# Mutating a minibinder against Pantoea shikimate kinase

An arginine perched on a loop, just ahead of a helix rich in aromatic side chains, is the landmark of this site on Pantoea shikimate kinase. The binder is a helical miniprotein of 76 residues. All structures and binding effects here are model predictions, not experimental findings.

Target sequence: MKRTSDNRTMTKKYVFLFDGPIGVGKSSLGREVARRLNFGFIDGDDYSEPGPWLRSILKTSKKILFAGNHELEKFRCIIISYPLRYTNWFFYKKNFEKSGVDCRCIGLLADINNIRNRARKLSESEIQRSMVMLKQGYGSRMFSYMIVRTDKSGFEQTCQELMNALTEIVSNND

Starting binder: HSKIFLEMKEKFSKGVSLDEVGSSVRTVHDELADLLTDQEFVAIMIFADLQDDVIKGIITRKQKNELIEEVARQVN

Predicted structure:
């Protein structure tokens, strides 16, 4: 009786960061996968702060970290959708790992023509920024645990691929 | 600015990539995070990202070095 409750309170927690360029499906896939798995979900774009580059990055990263820790009070596993570089990835990795939380980057990629043709129409300036983000390596970071193409299968099959991958990660550490 | 911050700034100004600073990106991150303030650490990671942009042909070395100096001025 007492032994079972103690084992459950030591269960490992997870943060899955969905990285990728504008229009790749970070938020739509992240939100739907989280809904299906009963994971928490945070759209990192809700926390962007203007200002000088260093201050903007620090303030945004601290807000996302705070939101993530709050969501982890309610969920064992959460998904955060936000584009990643060295600056914010290592900030999240450092801070979640200090709390004993497993933190992984999932890269999402699509060809620019497939991004352009999606039902959600991006402006031409958004398309140009997405092209630059692809060239900058968003969605294919060297620190990604895995990289998933979002333009090879339909939305449903991509959700299932992500669900299977995340479930496998969590099951392997149980 | 700490001595380690200035050493790292100089390396990225000269075109050293994050992979070249240590035995691995993970090792460099783990060692530097404990030796630096949050502002210094994030600034150094910005320098690493700027060098990566040079390698990928997105900005020039001159543009990178101007941005490095701009960011360094923001560190207290």
């Amino acid at each position: 009786m007492k032994r079972t409750s103690d084992n459950r309170t030591m269960t490992k927690k997870y943060v899955f960061l969905f990285d990728g360029p504008i229009g790749v499906g970070k938020s739509s896939l992240g939100r739907e996968v989280a809904r299906r798995l009963n994971f928490g979900f945070i759209d990192g774009d809700d926390y962007s702060e203007p200002g000088p580059w260093l201050r903007s990055i620090l303030k945004t990263s601290k807000k996302i970290l705070f939101a993530g820790n709050h969501e982890l009070e309610k969920f064992r596993c959460i998904i955060i959708s936000y584009p990643l570089r060295y600056t914010n990835w290592f900030f999240y990795k450092k801070n979640f790992e200090k709390s004993g939380v497993d933190c992984r980057c999932i890269g999402l990629l699509a060809d620019i023509n497939n991004i352009r043709n999606r039902a959600r129409k991006l402006s031409e300036s958004e398309i140009q920024r997405s092209m630059v983000m692809l060239k900058q390596g968003y969605g294919s970071r060297m620190f990604s645990y895995m990289i998933v193409r979002t333009d090879k299968s339909g939305f449903e099959q991509t959700c299932q691929e992500l669900m299977n991958a995340l479930t496998e990660i969590v099951s392997n550490n149980d | 600015h700490s001595k380690i911050f200035l050493e790292m700034k100089e390396k990225f100004s000269k075109g050293v990539s994050l992979d070249e600073v240590g035995s691995s990106v993970r090792t460099v991150h783990d060692e530097l995070a404990d030796l630096l303030t949050d502002q210094e650490f994030v600034a150094i990671m910005i320098f690493a990202d700027l060098q990566d942009d040079v390698i990928k042909g997105i900005i020039t070395r001159k543009q990178k070095n101007e941005l490095i100096e701009e960011v360094a001025r923001q560190v207290n």

That arginine is target R85, which pairs with D49 and D53 on binder helix 3. Binder helix 2 runs along target Y86, F90 and K94. Each variant is built on the best design so far, called the template.

## D49M

Binder D49, in helix 3, forms a salt bridge with target R85 and hydrogen bonds to the backbone of target Y86 and T87. The D49M variant is predicted to engage the target less strongly than the template. Methionine reaches target W53 but cannot replace those side-chain bonds. Binder D52 picks up R85, which apparently does not compensate.

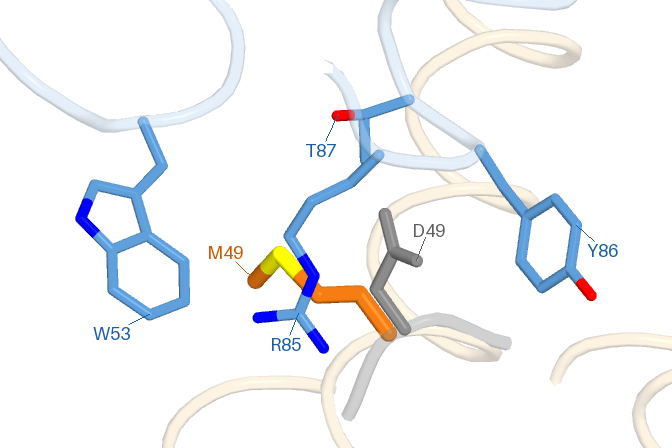
D49M with target W53, R85, Y86 and T87; in close-ups the old side chain is gray, the new one orange and target residues blue. Throughout, dashed lines are the polar contacts of just the one model drawn; the text goes by what most predictions agree on, which may be fewer bonds.

## D34M, Q39R and D53E

Binder D34 grazes target K98, Q39 grazes target L54 and L58, and D53 pairs with target R85. This combination comes out as a weaker predicted hit. M34 finds no stable partner, R39 rests on target L58, and E53 trades the salt bridge for a hydrogen bond to target Q136. Poorer pairing with R85 is a plausible cause.

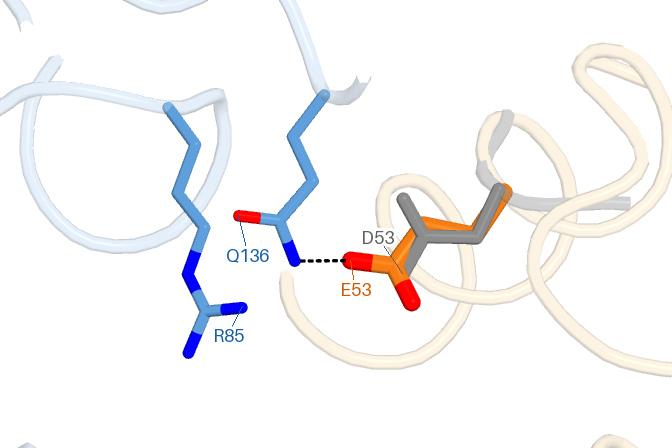
D53E with target R85 and Q136.

## A33W, D38Q and K56Y

Binder A33 touches target K94, D38 forms a salt bridge with that lysine, and K56 bonds to the backbone of target Q136, near the like-charged target R141. The mutations make the binder stickier in the model, and this becomes the template.

W33 lies against target K94, Q38 bonds to target K62 and touches F91, and Y56 only brushes target K135. Binder D30 takes over the K94 salt bridge. A broad ring suits lysine's hydrocarbon stem, but no single mutation can claim the gain.

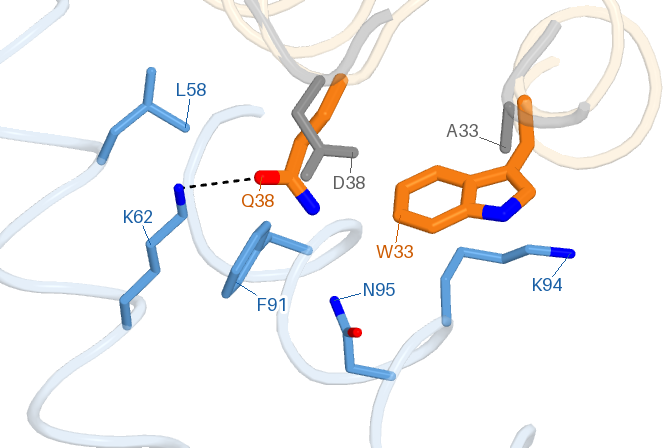
D38Q and A33W with target L58, K62, F91, K94 and N95.

## A48G

Binder A48, in helix 3, rests against target Y86. The glycine variant is expected to engage less strongly than the template. The contact disappears with the methyl group, and helix 2 loses its contacts with target M142. Both lost packing and glycine's tendency to loosen helices could contribute.

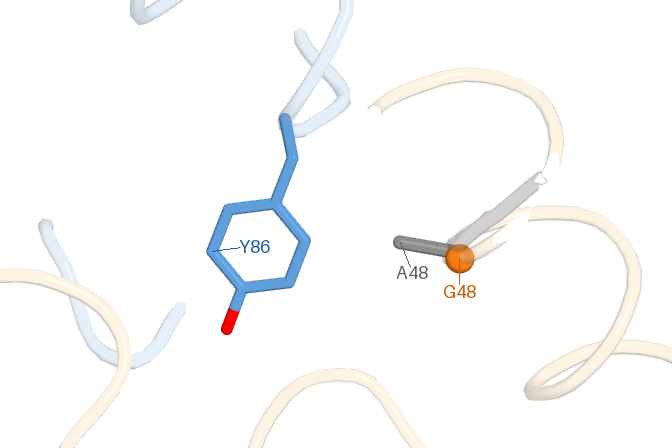
A48G with target Y86.

## H29Y, V42A and K62E

Binder H29 sits against target F90, K93 and K94, V42 covers target L54 and L58, and the binder's own K62 has no lasting contact. The result is a weaker computed hit. Y29 loses target K93, A42 loses target L54, and E62 stays uninvolved. Thinner packing at either spot could explain it.

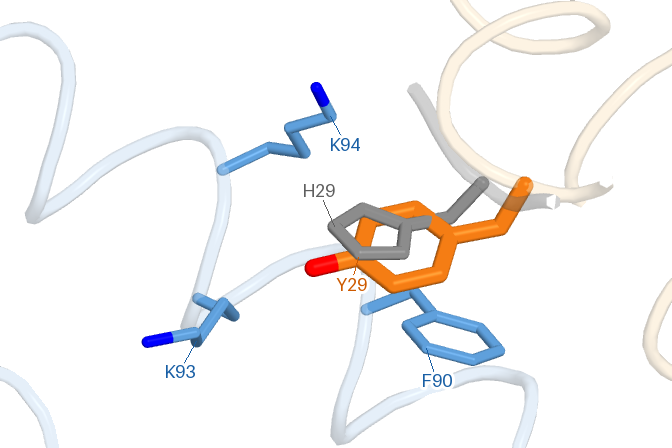
H29Y with target F90, K93 and K94.

## V25K, W33D and D49E

Binder V25 touches target Y86 and M142, W33 covers target K94, and D49 bonds to target R85, Y86 and T87. These mutations leave the binder far less sticky in the prediction. The model cannot place it reliably, so new contacts are unknown. Putting charge at hydrophobic positions and lengthening a closely fitted acid are both suspect.

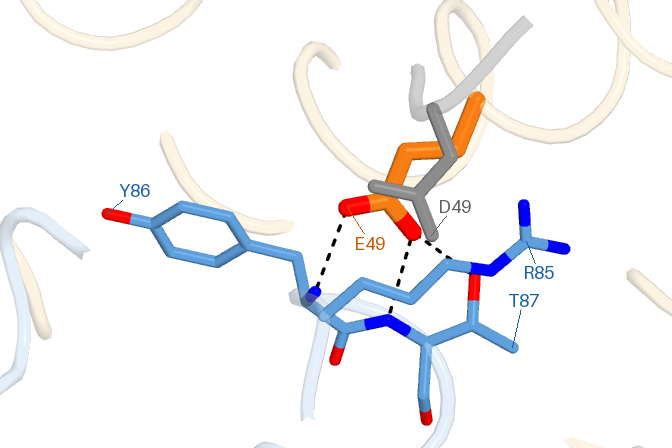
D49E with target R85, Y86 and T87.

## W33S, Q51N and Q74E

Binder W33 covers target K94, and Q51 makes no regular contact. Q74, in helix 4, touches target P52 and bonds to the backbone of target L54. Predicted engagement falls far below the template's.

N51 remains idle, and E74 adds bonds to the backbone of target W53 and R55. S33 still touches target K94, but binder H29 loses K93 and K94. Weaker packing there may outweigh the added bonds.

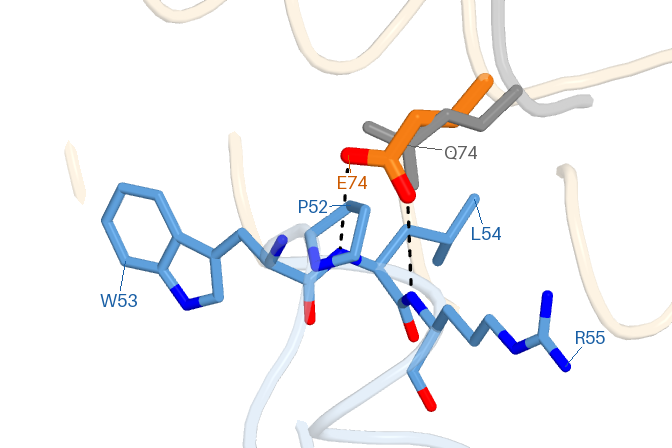
Q74E with target P52, W53, L54 and R55.

## A48V, L50Y and Q74V

Binder A48 touches target Y86, L50 touches target W53, and Q74 bonds to the target L54 backbone. The variant is a far weaker hit in the model. V48 and Y50 keep their partners, V74 loses the hydrogen bond, and binder L18 and V25 come away from target Y86. Added bulk on helix 3 may disturb the fit.

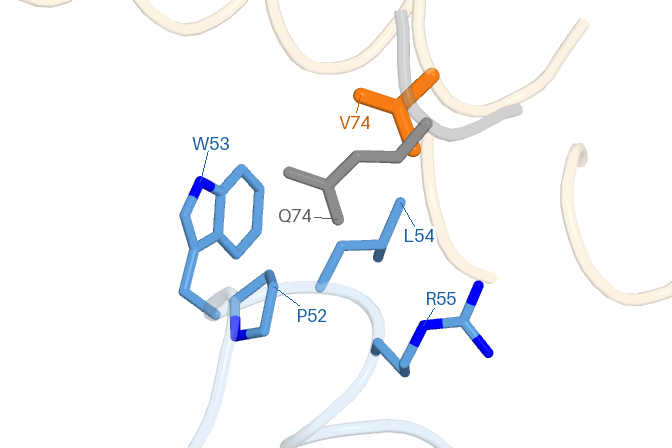
Q74V with target P52, W53, L54 and R55.

## H29L, Y56W and L67W

Binder H29 meets target F90, K93 and K94, Y56 skims target K135, and L67 leans on target W53. The set is predicted to make the binder less sticky. Neither tryptophan finds a new partner. L29 gains a backbone bond to target K94 but, like tyrosine before it, loses K93, hinting that histidine fits best here.

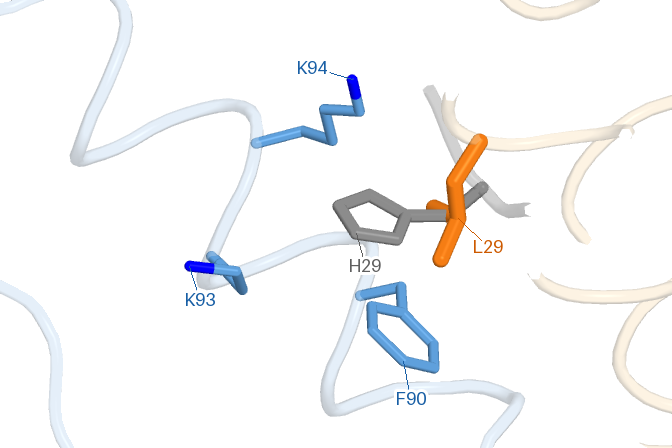
H29L with target F90, K93 and K94.

## V25A, I46F and D53N

Binder V25 touches target Y86 and M142, I46 nestles among target W53, L54, I57 and T87, and D53 bonds to target R85 and Q136. This variant is modelled as engaging far less strongly. A25 only grazes target F90, F46 loses target L54, and neutral N53 gives up the salt bridge. Those losses probably add up.

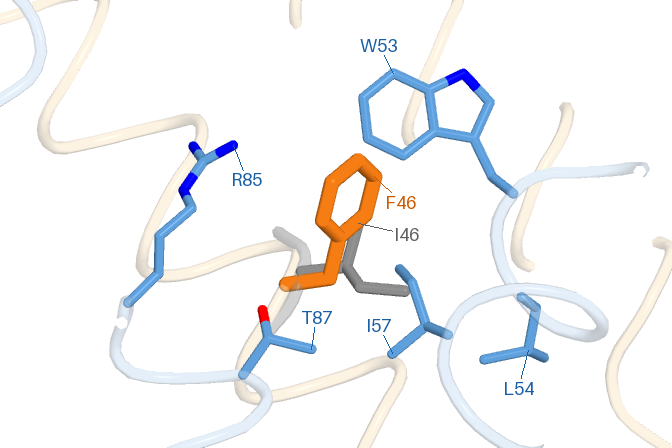
I46F with target W53, L54, I57, R85 and T87.

## W33S, I46T and Q74E

Binder W33 covers target K94, I46 fills the patch between target W53 and T87, and Q74 bonds to target L54. The prediction is a weaker hit than the template. T46 sheds hydrophobic contacts but adds a hydrogen bond to target T87, and E74 again gains backbone bonds. With S33, binder H29 once more loses target K93 and K94, suggesting that the tryptophan supports its neighbour.

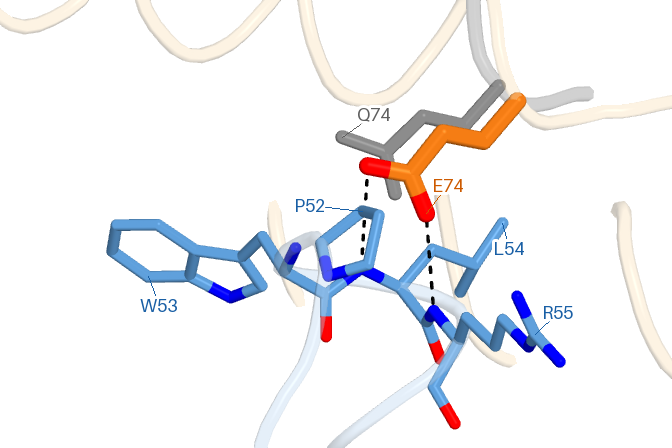
Q74E with target P52, W53, L54 and R55.

## L18I, I46T and D52E

Binder L18 touches target Y86, D52 just reaches it, and I46 sits between target W53 and T87. The mutations leave predicted stickiness about the same, so the template stays. I18 loses target Y86, E52 hydrogen bonds to it, and T46 again bonds to target T87. Gains and losses may simply cancel.

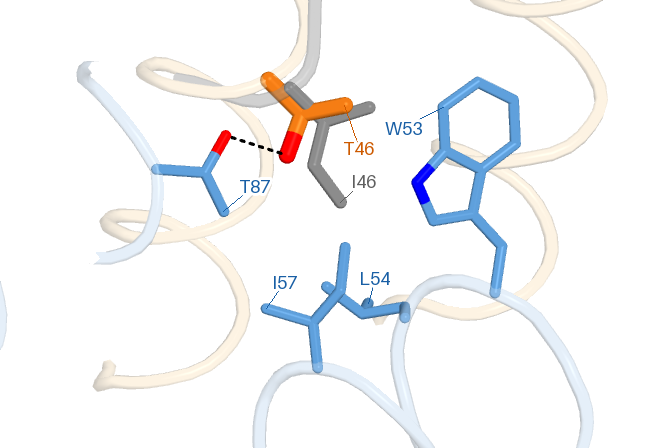
I46T with target W53, L54, I57 and T87.

## F41A, A43K and L50F

In helix 3, binder F41 meets target F90, A43 grazes target L54, and L50 meets target W53. The variant is expected to engage far less strongly. No trustworthy arrangement emerges, so the cause is uncertain. Removing one ring while crowding the W53 and L54 patch could spoil packing on both sides.

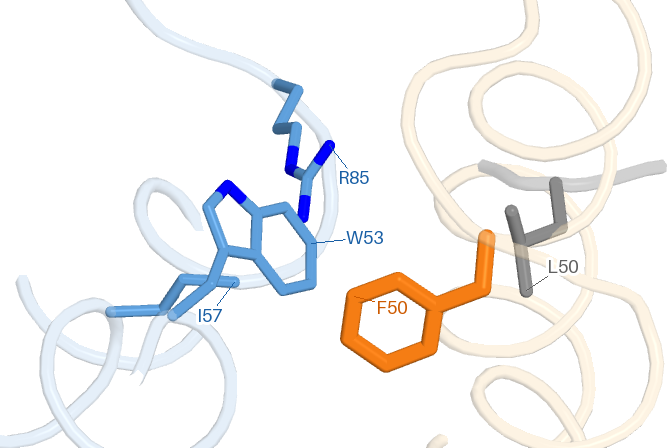
L50F with target W53, I57 and R85.

## L50R, V71A and Q74N

Binder L50 rests on target W53, V71 brushes target W53 and L54, and Q74 bonds to the L54 backbone. This is a far weaker predicted hit. R50 leaves target W53 and brings positive charge near target R85, which likely repels it. A71 retreats from W53, and the shorter N74 loses the hydrogen bond.

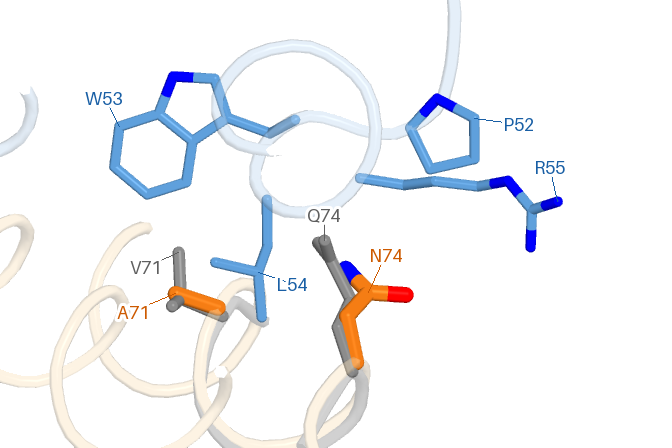
Q74N and V71A with target P52, W53, L54 and R55.

## H29E

Binder H29, in helix 2, lies against target F90, K93 and K94. Glutamate makes the binder less sticky in the model. E29 keeps only target F90 and forms no salt bridge with either lysine. The position seems to depend on shape more than charge, consistent with the tyrosine and leucine variants.

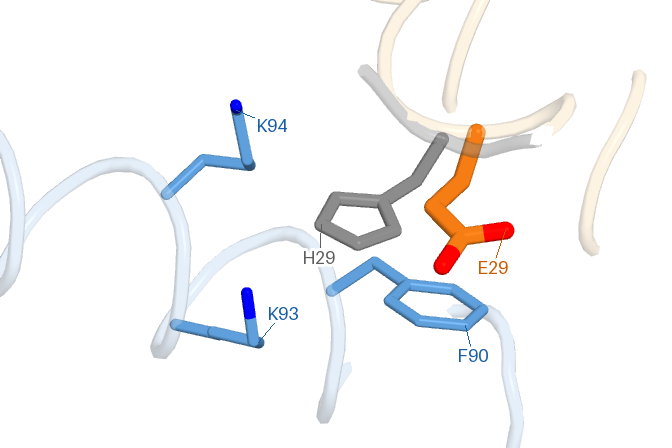
H29E with target F90, K93 and K94.

## V21A, I46T and Y56K

Binder V21 has no persistent contact, I46 sits among target W53, L54, I57 and T87, and Y56 skims target K135. The variant is predicted to engage more strongly and becomes the template.

A21 makes no contact, T46 hydrogen bonds to target T87, and the restored K56 regains the target Q136 backbone despite nearby R141. Since I46T also appears in a weaker and a comparable variant, the gain probably depends on its companions.

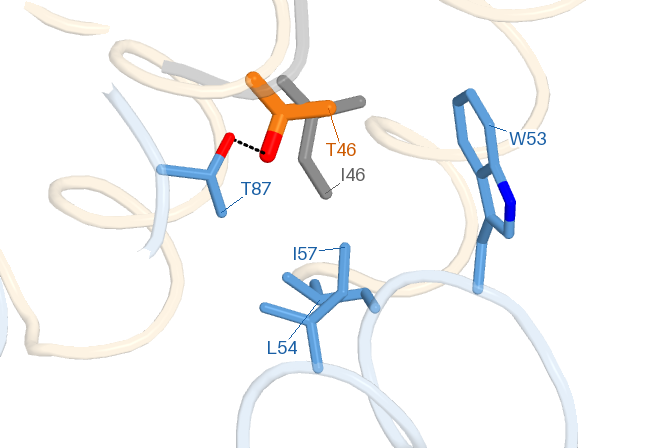
I46T with target W53, L54, I57 and T87.

## V25W, W33Y and T46H

Binder V25 now touches target Y86 and F90, W33 spans target K94 and K98, and T46 touches target W53 and bonds to T87. The computed result is a weaker hit. W25 reaches target M142 and F143 but leaves Y86, Y33 loses target K98, and H46 loses target W53. The new packing apparently fails to repay these losses.

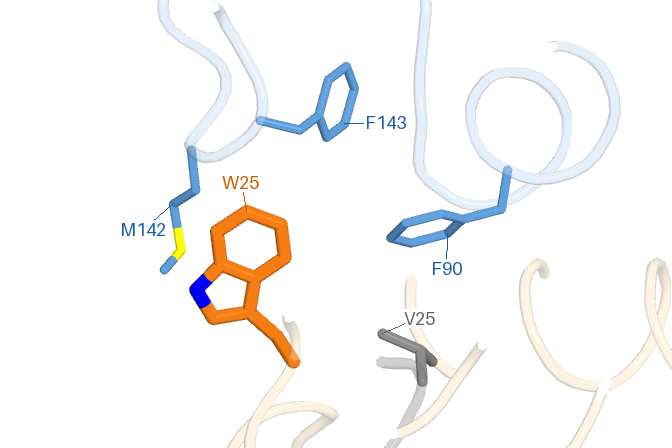
V25W with target F90, M142 and F143, the old binder laid onto the new pose.

## G22Y

Binder G22, in helix 2, makes only glancing contact with target Y86. Tyrosine renders the binder stickier in the prediction, and this becomes the template. Y22 settles against target Y86, M142 and F143, while binder R26 gains target F90. The ring likely fills vacant hydrophobic space, and as the only mutation it earns the credit.

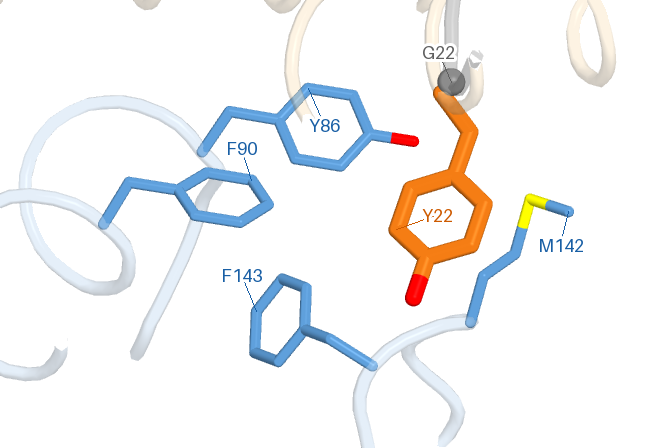
G22Y with target Y86, F90, M142 and F143.

## What this target wants

The best design carries V21A, G22Y, A33W, D38Q and I46T, with K56 back as it began. Its predicted binding is far better than the starting binder's, and the model is confident of the interface.

Final binder: HSKIFLEMKEKFSKGVSLDEAYSSVRTVHDELWDLLTQQEFVAIMTFADLQDDVIKGIITRKQKNELIEEVARQVN

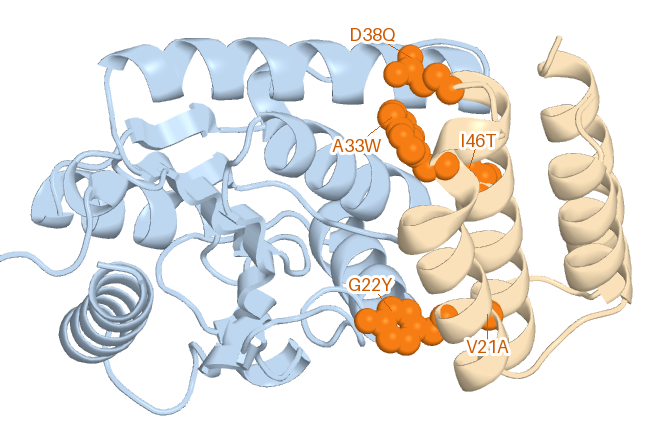
The final complex, with the target pale blue, the binder pale orange and side chains that differ from the start as orange spheres.

The predictions favor an acidic centre flanked by hydrophobic packing. Single mutations give the clearest guidance: aspartate at binder 49 for target R85 and the adjoining backbone, histidine at 29 against target F90, K93 and K94, alanine at 48 against target Y86, and tyrosine at 22 for target Y86, M142 and F143.

With less certainty, the combined mutations favor binder W33 over the target lysines, D53 beside target R85, and hydrophobic V25, F41, V42 and L50. Binder Q38, T46, K56 and Q74 supply hydrogen bonds to target K62, T87, Q136 and L54, respectively.

The predictions argue against removing the acids near target R85, placing positive charge beside it, shrinking binder W33 or enlarging L50. Extra hydrogen bonds or bulk tend not to pay when existing packing is lost along the way.